The starting design was a 71-residue minibinder that laid two helices against a largely helical surface of its target, the exodeoxyribonuclease 7 small subunit from Actinomycetes.

Target sequence: MTEASEAAPRVAPVSTQPPQTPAASADPSIAALSYEQAREELGTVVRALESGSKGLEESLALWERGEALADHCQRWLDGARQRLDAARARTEDTAG

Starting design: SLEEEREYLRELRVEGRRALRRMIRSGKASEEEKREMREHLANIFREYLEALERMVEREREEAERYFRRFA

Predicted structure:
């Protein structure tokens, strides 16, 4: 126990990463939201669009945020559906 | 069906994005047109949010019924 080793420093990923994700709106703060939190934030976007006096550029930013939130909700739903389908396939009695 | 609702929601989002892009590209939106666009976008998101909540609730009920029978 001679020395407290330092945690290995994290290095940025290599630059060969493919730019495959559409919309670079993979905001980590959105990815961390639960479904209910994302739904609530989407409601906030709706209110901002309705009553705010924002210009087109800010409206575009709000739209893009709303799309990222909606995409997050959709991914959550797809995951829940896949888990249900897997459970059904396991207990589905195709007369195996 | 659930898949039909998912496609409908996707079409709504694509239509809203196209309309907004067209307005921005034209660069000729009047104040009234900007207001109408914002209300239109809010309407689309509101309907999308309600449909999404219905889909999630249906999925939760199906999962709950299935796991209750399994357990």

The binder's second helix supplied most of the interface, running from target Leu56 and Trp63 past Leu77 to Thr91. Its first helix covered target Leu60 and formed salt bridges with target Glu67 and Asp78. All structures and changes in binding described here were computed, not measured. Each mutant was made from and compared with the best design so far, called the reference.

The first mutant changed Phe45 to Arg and Glu62 to Gly. Phe45 had sat among target Leu42, Val45, Leu49, Trp63 and Gly66, while Glu62 only grazed target Arg81 and Leu84. Predicted binding was weaker, and the complex could not be modelled reliably. A buried charge, a helix-loosening glycine or both may have been responsible.

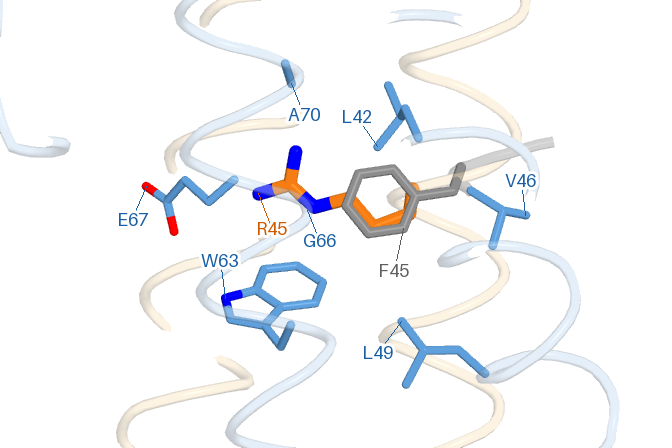
Phe45 to Arg, with the old side chain gray, the new one orange and target residues, including Leu42 and Trp63, blue. Only one of the repeated predictions is pictured each time, with dashes for its possible hydrogen bonds; the text goes by what most predictions agree on, which may be fewer bonds.

Changing Phe45 to Leu, in the same hydrophobic pocket, was predicted to strengthen binding, and this mutant became the reference. Leucine touched target Leu42, Val46, Trp63 and Gly66. A smaller apolar side chain probably fitted the pocket more comfortably.

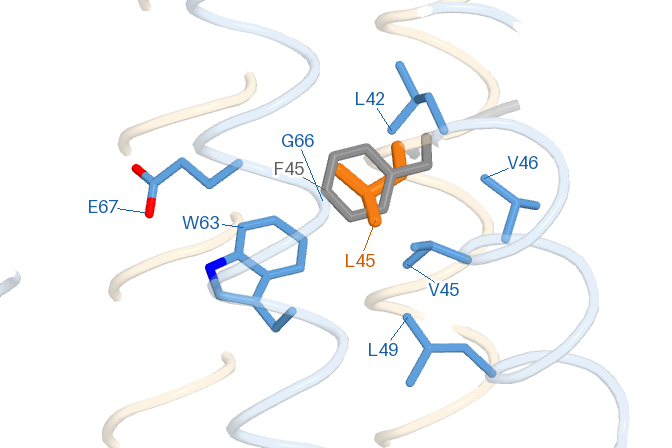
Phe45 to Leu among target Leu42, Val46, Trp63 and Gly66.

Binder Leu20, which lay against target Leu60 and Trp63, was changed to Trp. Predicted affinity decreased. The new ring reached only Leu60, suggesting that it was too bulky to settle beside Trp63.

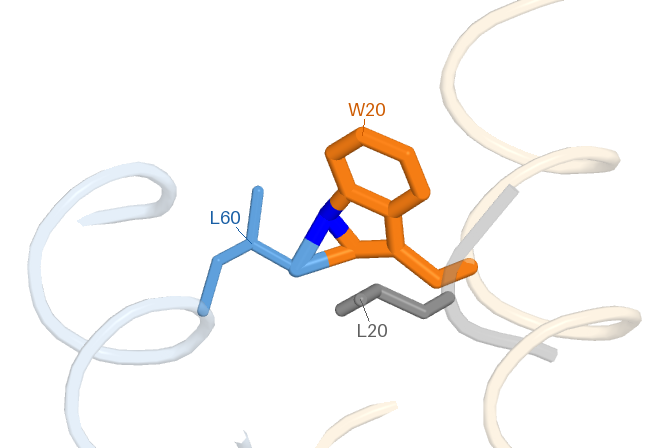
Leu20 to Trp beside target Leu60, with the old binder overlaid on the new pose.

Leu45 to His replaced the side chain held by target Leu42, Val46, Trp63 and Gly66, and was predicted to diminish binding. Histidine kept those neighbors and added target Glu67, so the likely cost was burying a polar ring in an apolar pocket.

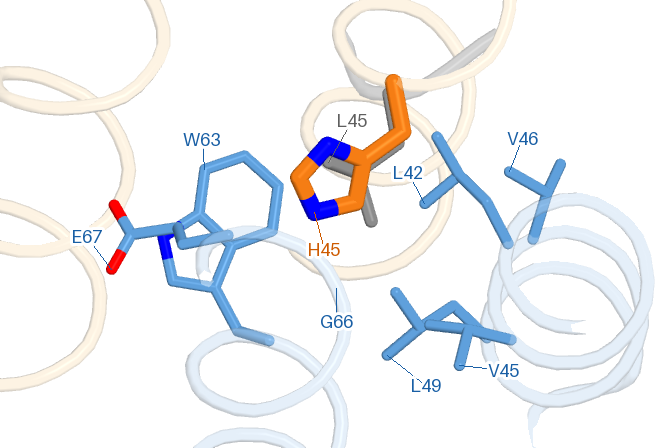
Leu45 to His among target Leu42, Val46, Trp63 and Glu67.

Binder Ala63, just within reach of target Leu84, was changed to Met. Predicted binding was about the same, and the reference was kept. Methionine made fuller contact with Leu84, apparently too little to offset the cost of ordering a flexible side chain.

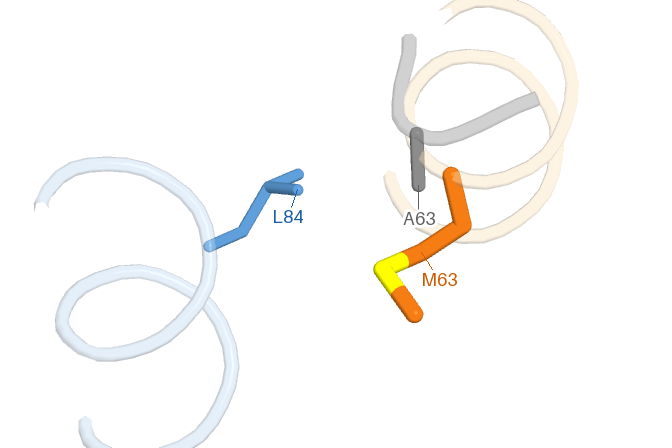
Ala63 to Met beside target Leu84.

A double mutant changed Arg6 to Ala and Ile24 to Trp. Arg6 had formed a salt bridge with target Asp78, and Ile24 had rested on target Leu60. The pair was predicted to weaken binding. Alanine merely brushed target Gln74, while tryptophan lay on target Leu56 and Glu57. Either the lost bridge or the shifted packing could have accounted for the result.

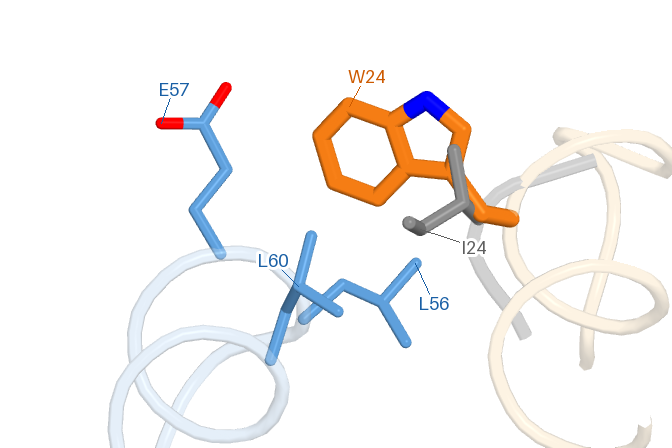
Ile24 to Trp near target Leu56, Glu57 and Leu60, with the old binder overlaid on the new pose.

Leu41, in the binder's second helix and against target Trp63, was changed to Pro. Predicted binding was far weaker, and no dependable bound arrangement emerged. Proline lacks the backbone hydrogen that a helix needs, so it probably distorted the main binding helix as well as removing a hydrophobic contact.

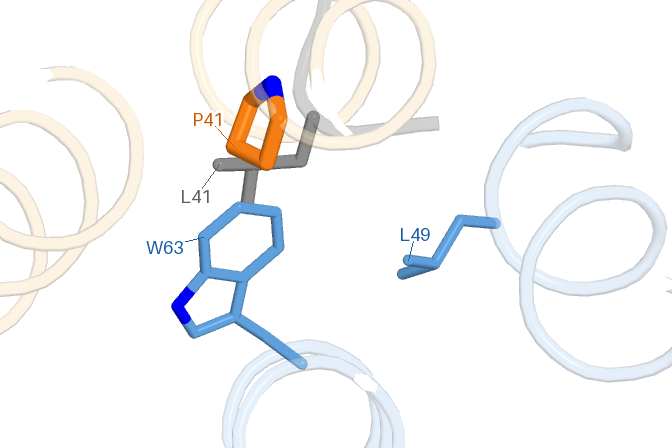
Leu41 to Pro near target Leu49 and Trp63.

Binder Val56, which touched target Tyr35 and Leu77, was changed to His. Predicted affinity increased, and the change was carried forward. Histidine kept both partners and reached target Trp76, while the backbone of binder Leu52 gained a hydrogen bond to Tyr35. A flat ring may have suited these aromatic neighbors better than the short valine.

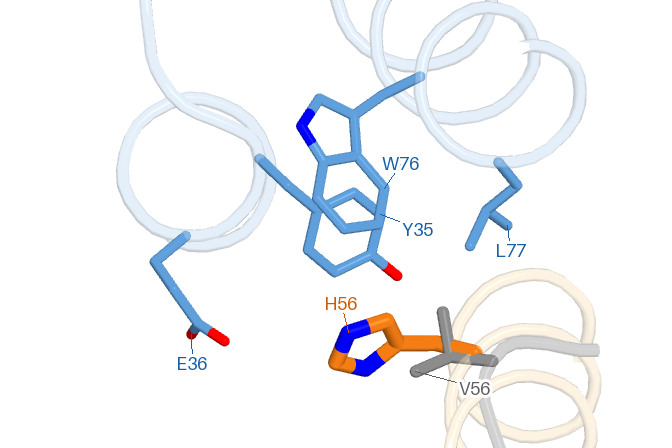
Val56 to His among target Tyr35, Trp76 and Leu77.

Met55 to Tyr altered the adjacent binder position, which also leaned on target Leu77. It was predicted to diminish binding. Tyrosine still met Leu77, but contacts shifted elsewhere: binder Arg13 traded its salt bridge with target Glu67 for contact with target Trp63, and binder Leu9 left target Gln74. The rigid ring may have nudged the binder into a poorer seat.

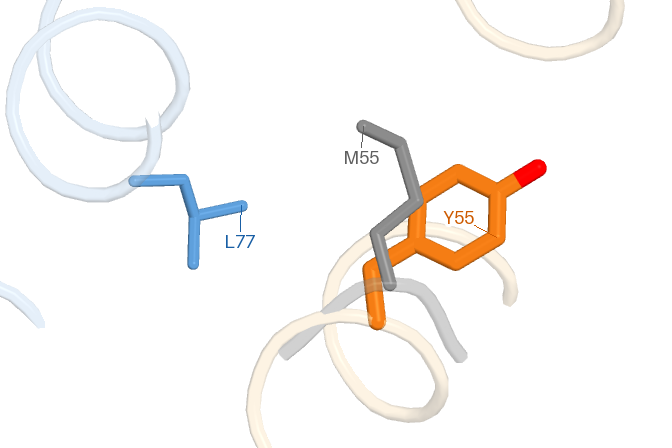
Met55 to Tyr beside target Leu77.

Ala29, a binder loop residue with no lasting hold on the target, was changed to Pro. Predicted affinity was essentially unchanged, and alanine was retained. Proline also stayed clear of the target, and the loop presumably accommodated its restricted backbone.

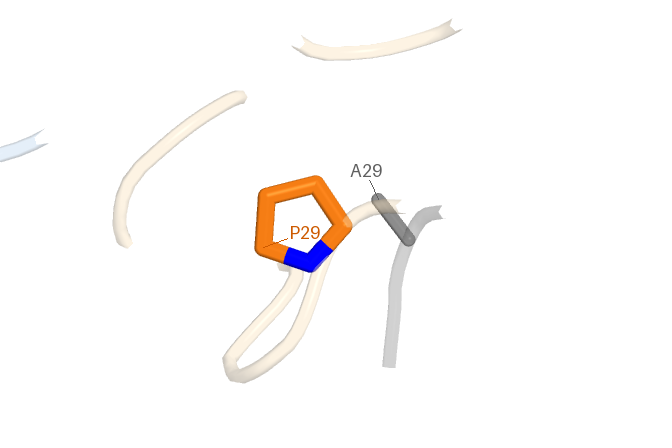
Ala29 to Pro, with no target residue near enough to be shown.

Binder Arg38 was changed to Ile. The arginine had touched target Ser59 and hydrogen-bonded to the backbone of target Gly52 and Lys54. The change was predicted to boost binding and joined the reference. Isoleucine kept only the Ser59 contact, and binder Arg13 lost its bridge to target Glu67, so the contacts did not explain the gain. A compact apolar side chain may have been less costly to bury.

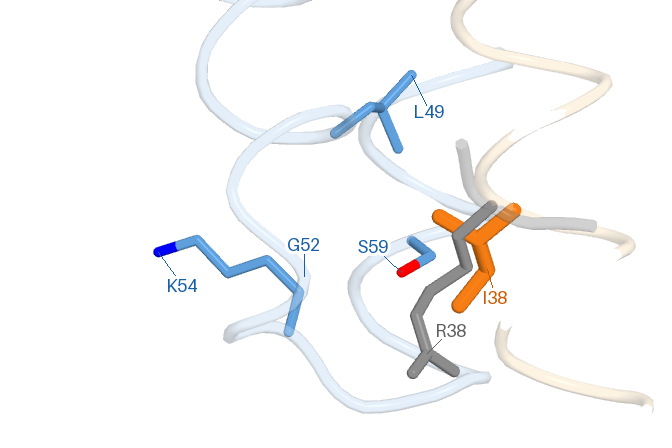
Arg38 to Ile near target Leu49, Gly52, Lys54 and Ser59.

Binder Tyr66, lying along target Leu84, Ala87 and Arg88, was changed to His. Predicted binding remained similar, and the change was not kept. Histidine exchanged Ala87 for target Thr91, and binder Glu62 and Ala63 closed onto Leu84, perhaps compensating for the smaller ring.

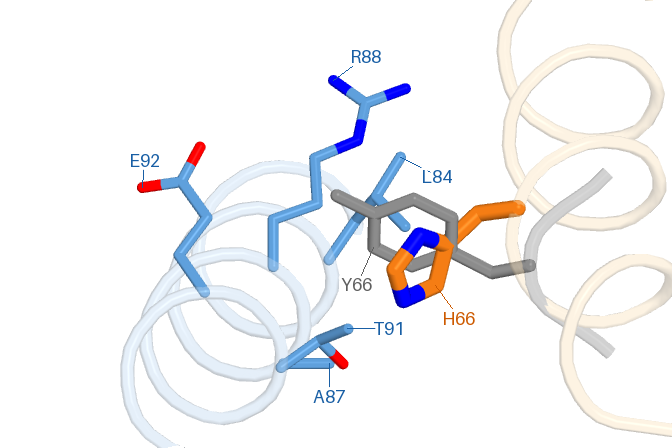
Tyr66 to His along target Leu84, Ala87, Arg88 and Thr91.

The next mutant combined Glu59 to Ile with Tyr66 to Phe. Glu59 had touched target Arg81, and Tyr66 had covered target Leu84, Ala87 and Arg88. Predicted binding was stronger, and both changes entered the reference. Isoleucine lay on target Leu77, phenylalanine added target Thr91 to the tyrosine's partners, and binder Ala63 met Leu84. Better hydrophobic packing was a plausible cause, though neither change could be credited separately.

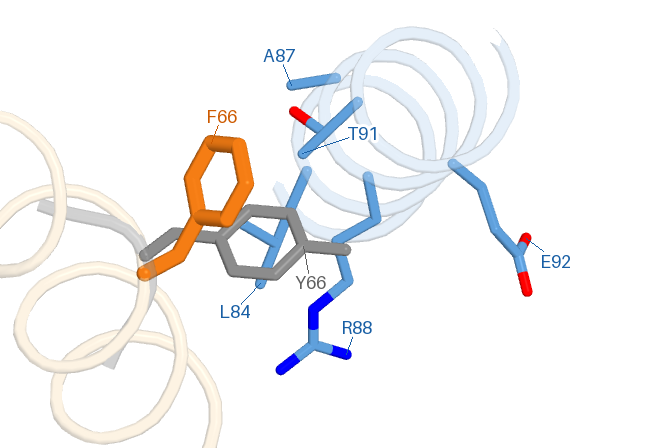
Tyr66 to Phe along target Leu84, Ala87, Arg88 and Thr91.

Binder Glu3, which had no persistent target partner, was changed to Asp. Predicted affinity stayed about level, and the reference stood. Aspartate only skimmed target Arg81, probably too loosely for the opposite charges to matter.

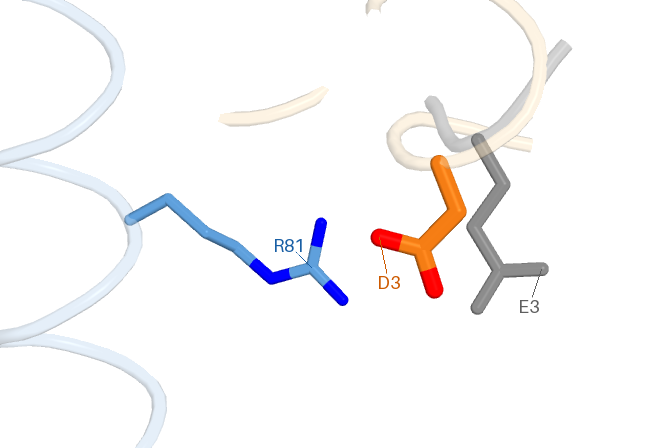
Glu3 to Asp near target Arg81.

Arg6 to Leu replaced the binder's salt-bridge partner for target Asp78 and was predicted to weaken binding. Leucine scarcely reached target Gln74. Although contacts appeared on the second helix, binder Leu2, Leu9 and Leu20 parted from target Arg81, Gln74 and Trp63, respectively. The bridge therefore seemed to anchor the first helix, consistent with the earlier mutant carrying alanine here.

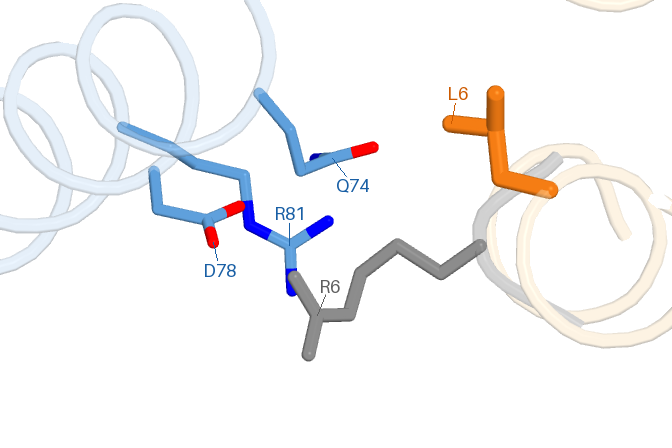
Arg6 to Leu near target Gln74, Asp78 and Arg81.

Another double mutant changed Glu53 to Ile and Phe66 to His. Glu53 had formed a salt bridge with target Arg39, and Phe66 had spanned target Leu84, Ala87, Arg88 and Thr91. Predicted binding was little changed, and neither change was adopted. Isoleucine still touched Arg39, without the charge pair, while histidine kept Arg88 and Thr91 and hydrogen-bonded to the latter. Both changes may have been neutral, or their effects may have cancelled.

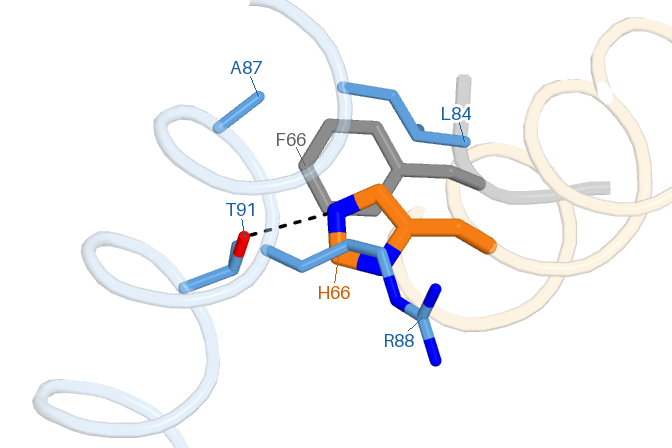
Phe66 to His along target Leu84, Ala87, Arg88 and Thr91.

The best design overall carried Arg38 to Ile, Phe45 to Leu, Val56 to His, Glu59 to Ile and Tyr66 to Phe. Its predicted binding was far stronger than that of the starting design, and its interface was modelled with confidence.

Final design: SLEEEREYLRELRVEGRRALRRMIRSGKASEEEKREMIEHLANILREYLEALERMHERIREEAERFFRRFA

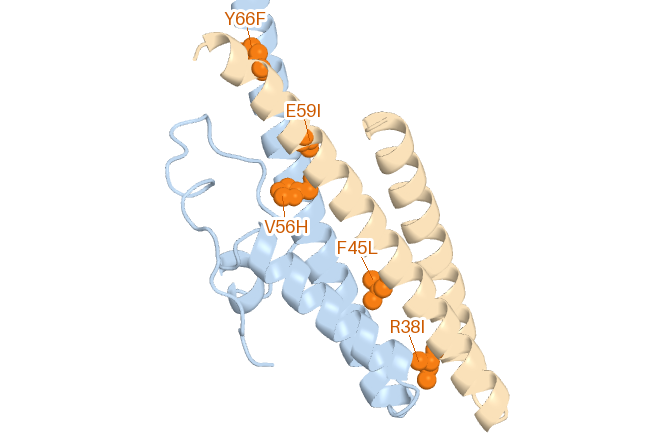
The final complex, with the target pale blue, the binder pale orange and the side chains that differ from the start as orange spheres.

For this target, the predictions favored an unbroken binder helix presenting mostly medium-sized apolar side chains: Ile38 at target Ser59, Leu41 and Leu45 at target Trp63, and Leu52 and Ile59 at target Leu77. Histidine was preferred to valine at binder position 56, beside target Tyr35. Position 66, facing target Arg88, appeared to accept several kinds of ring, and Phe66 showed a benefit only as tested together with Ile59. On the first helix, the predictions favored keeping Leu20 against target Leu60 and Trp63, and Arg6 paired with target Asp78. They disfavored polar side chains at binder position 45, bulky aromatics at 20 and 55, loss of the charge at 6, and proline within the binding helix at 41.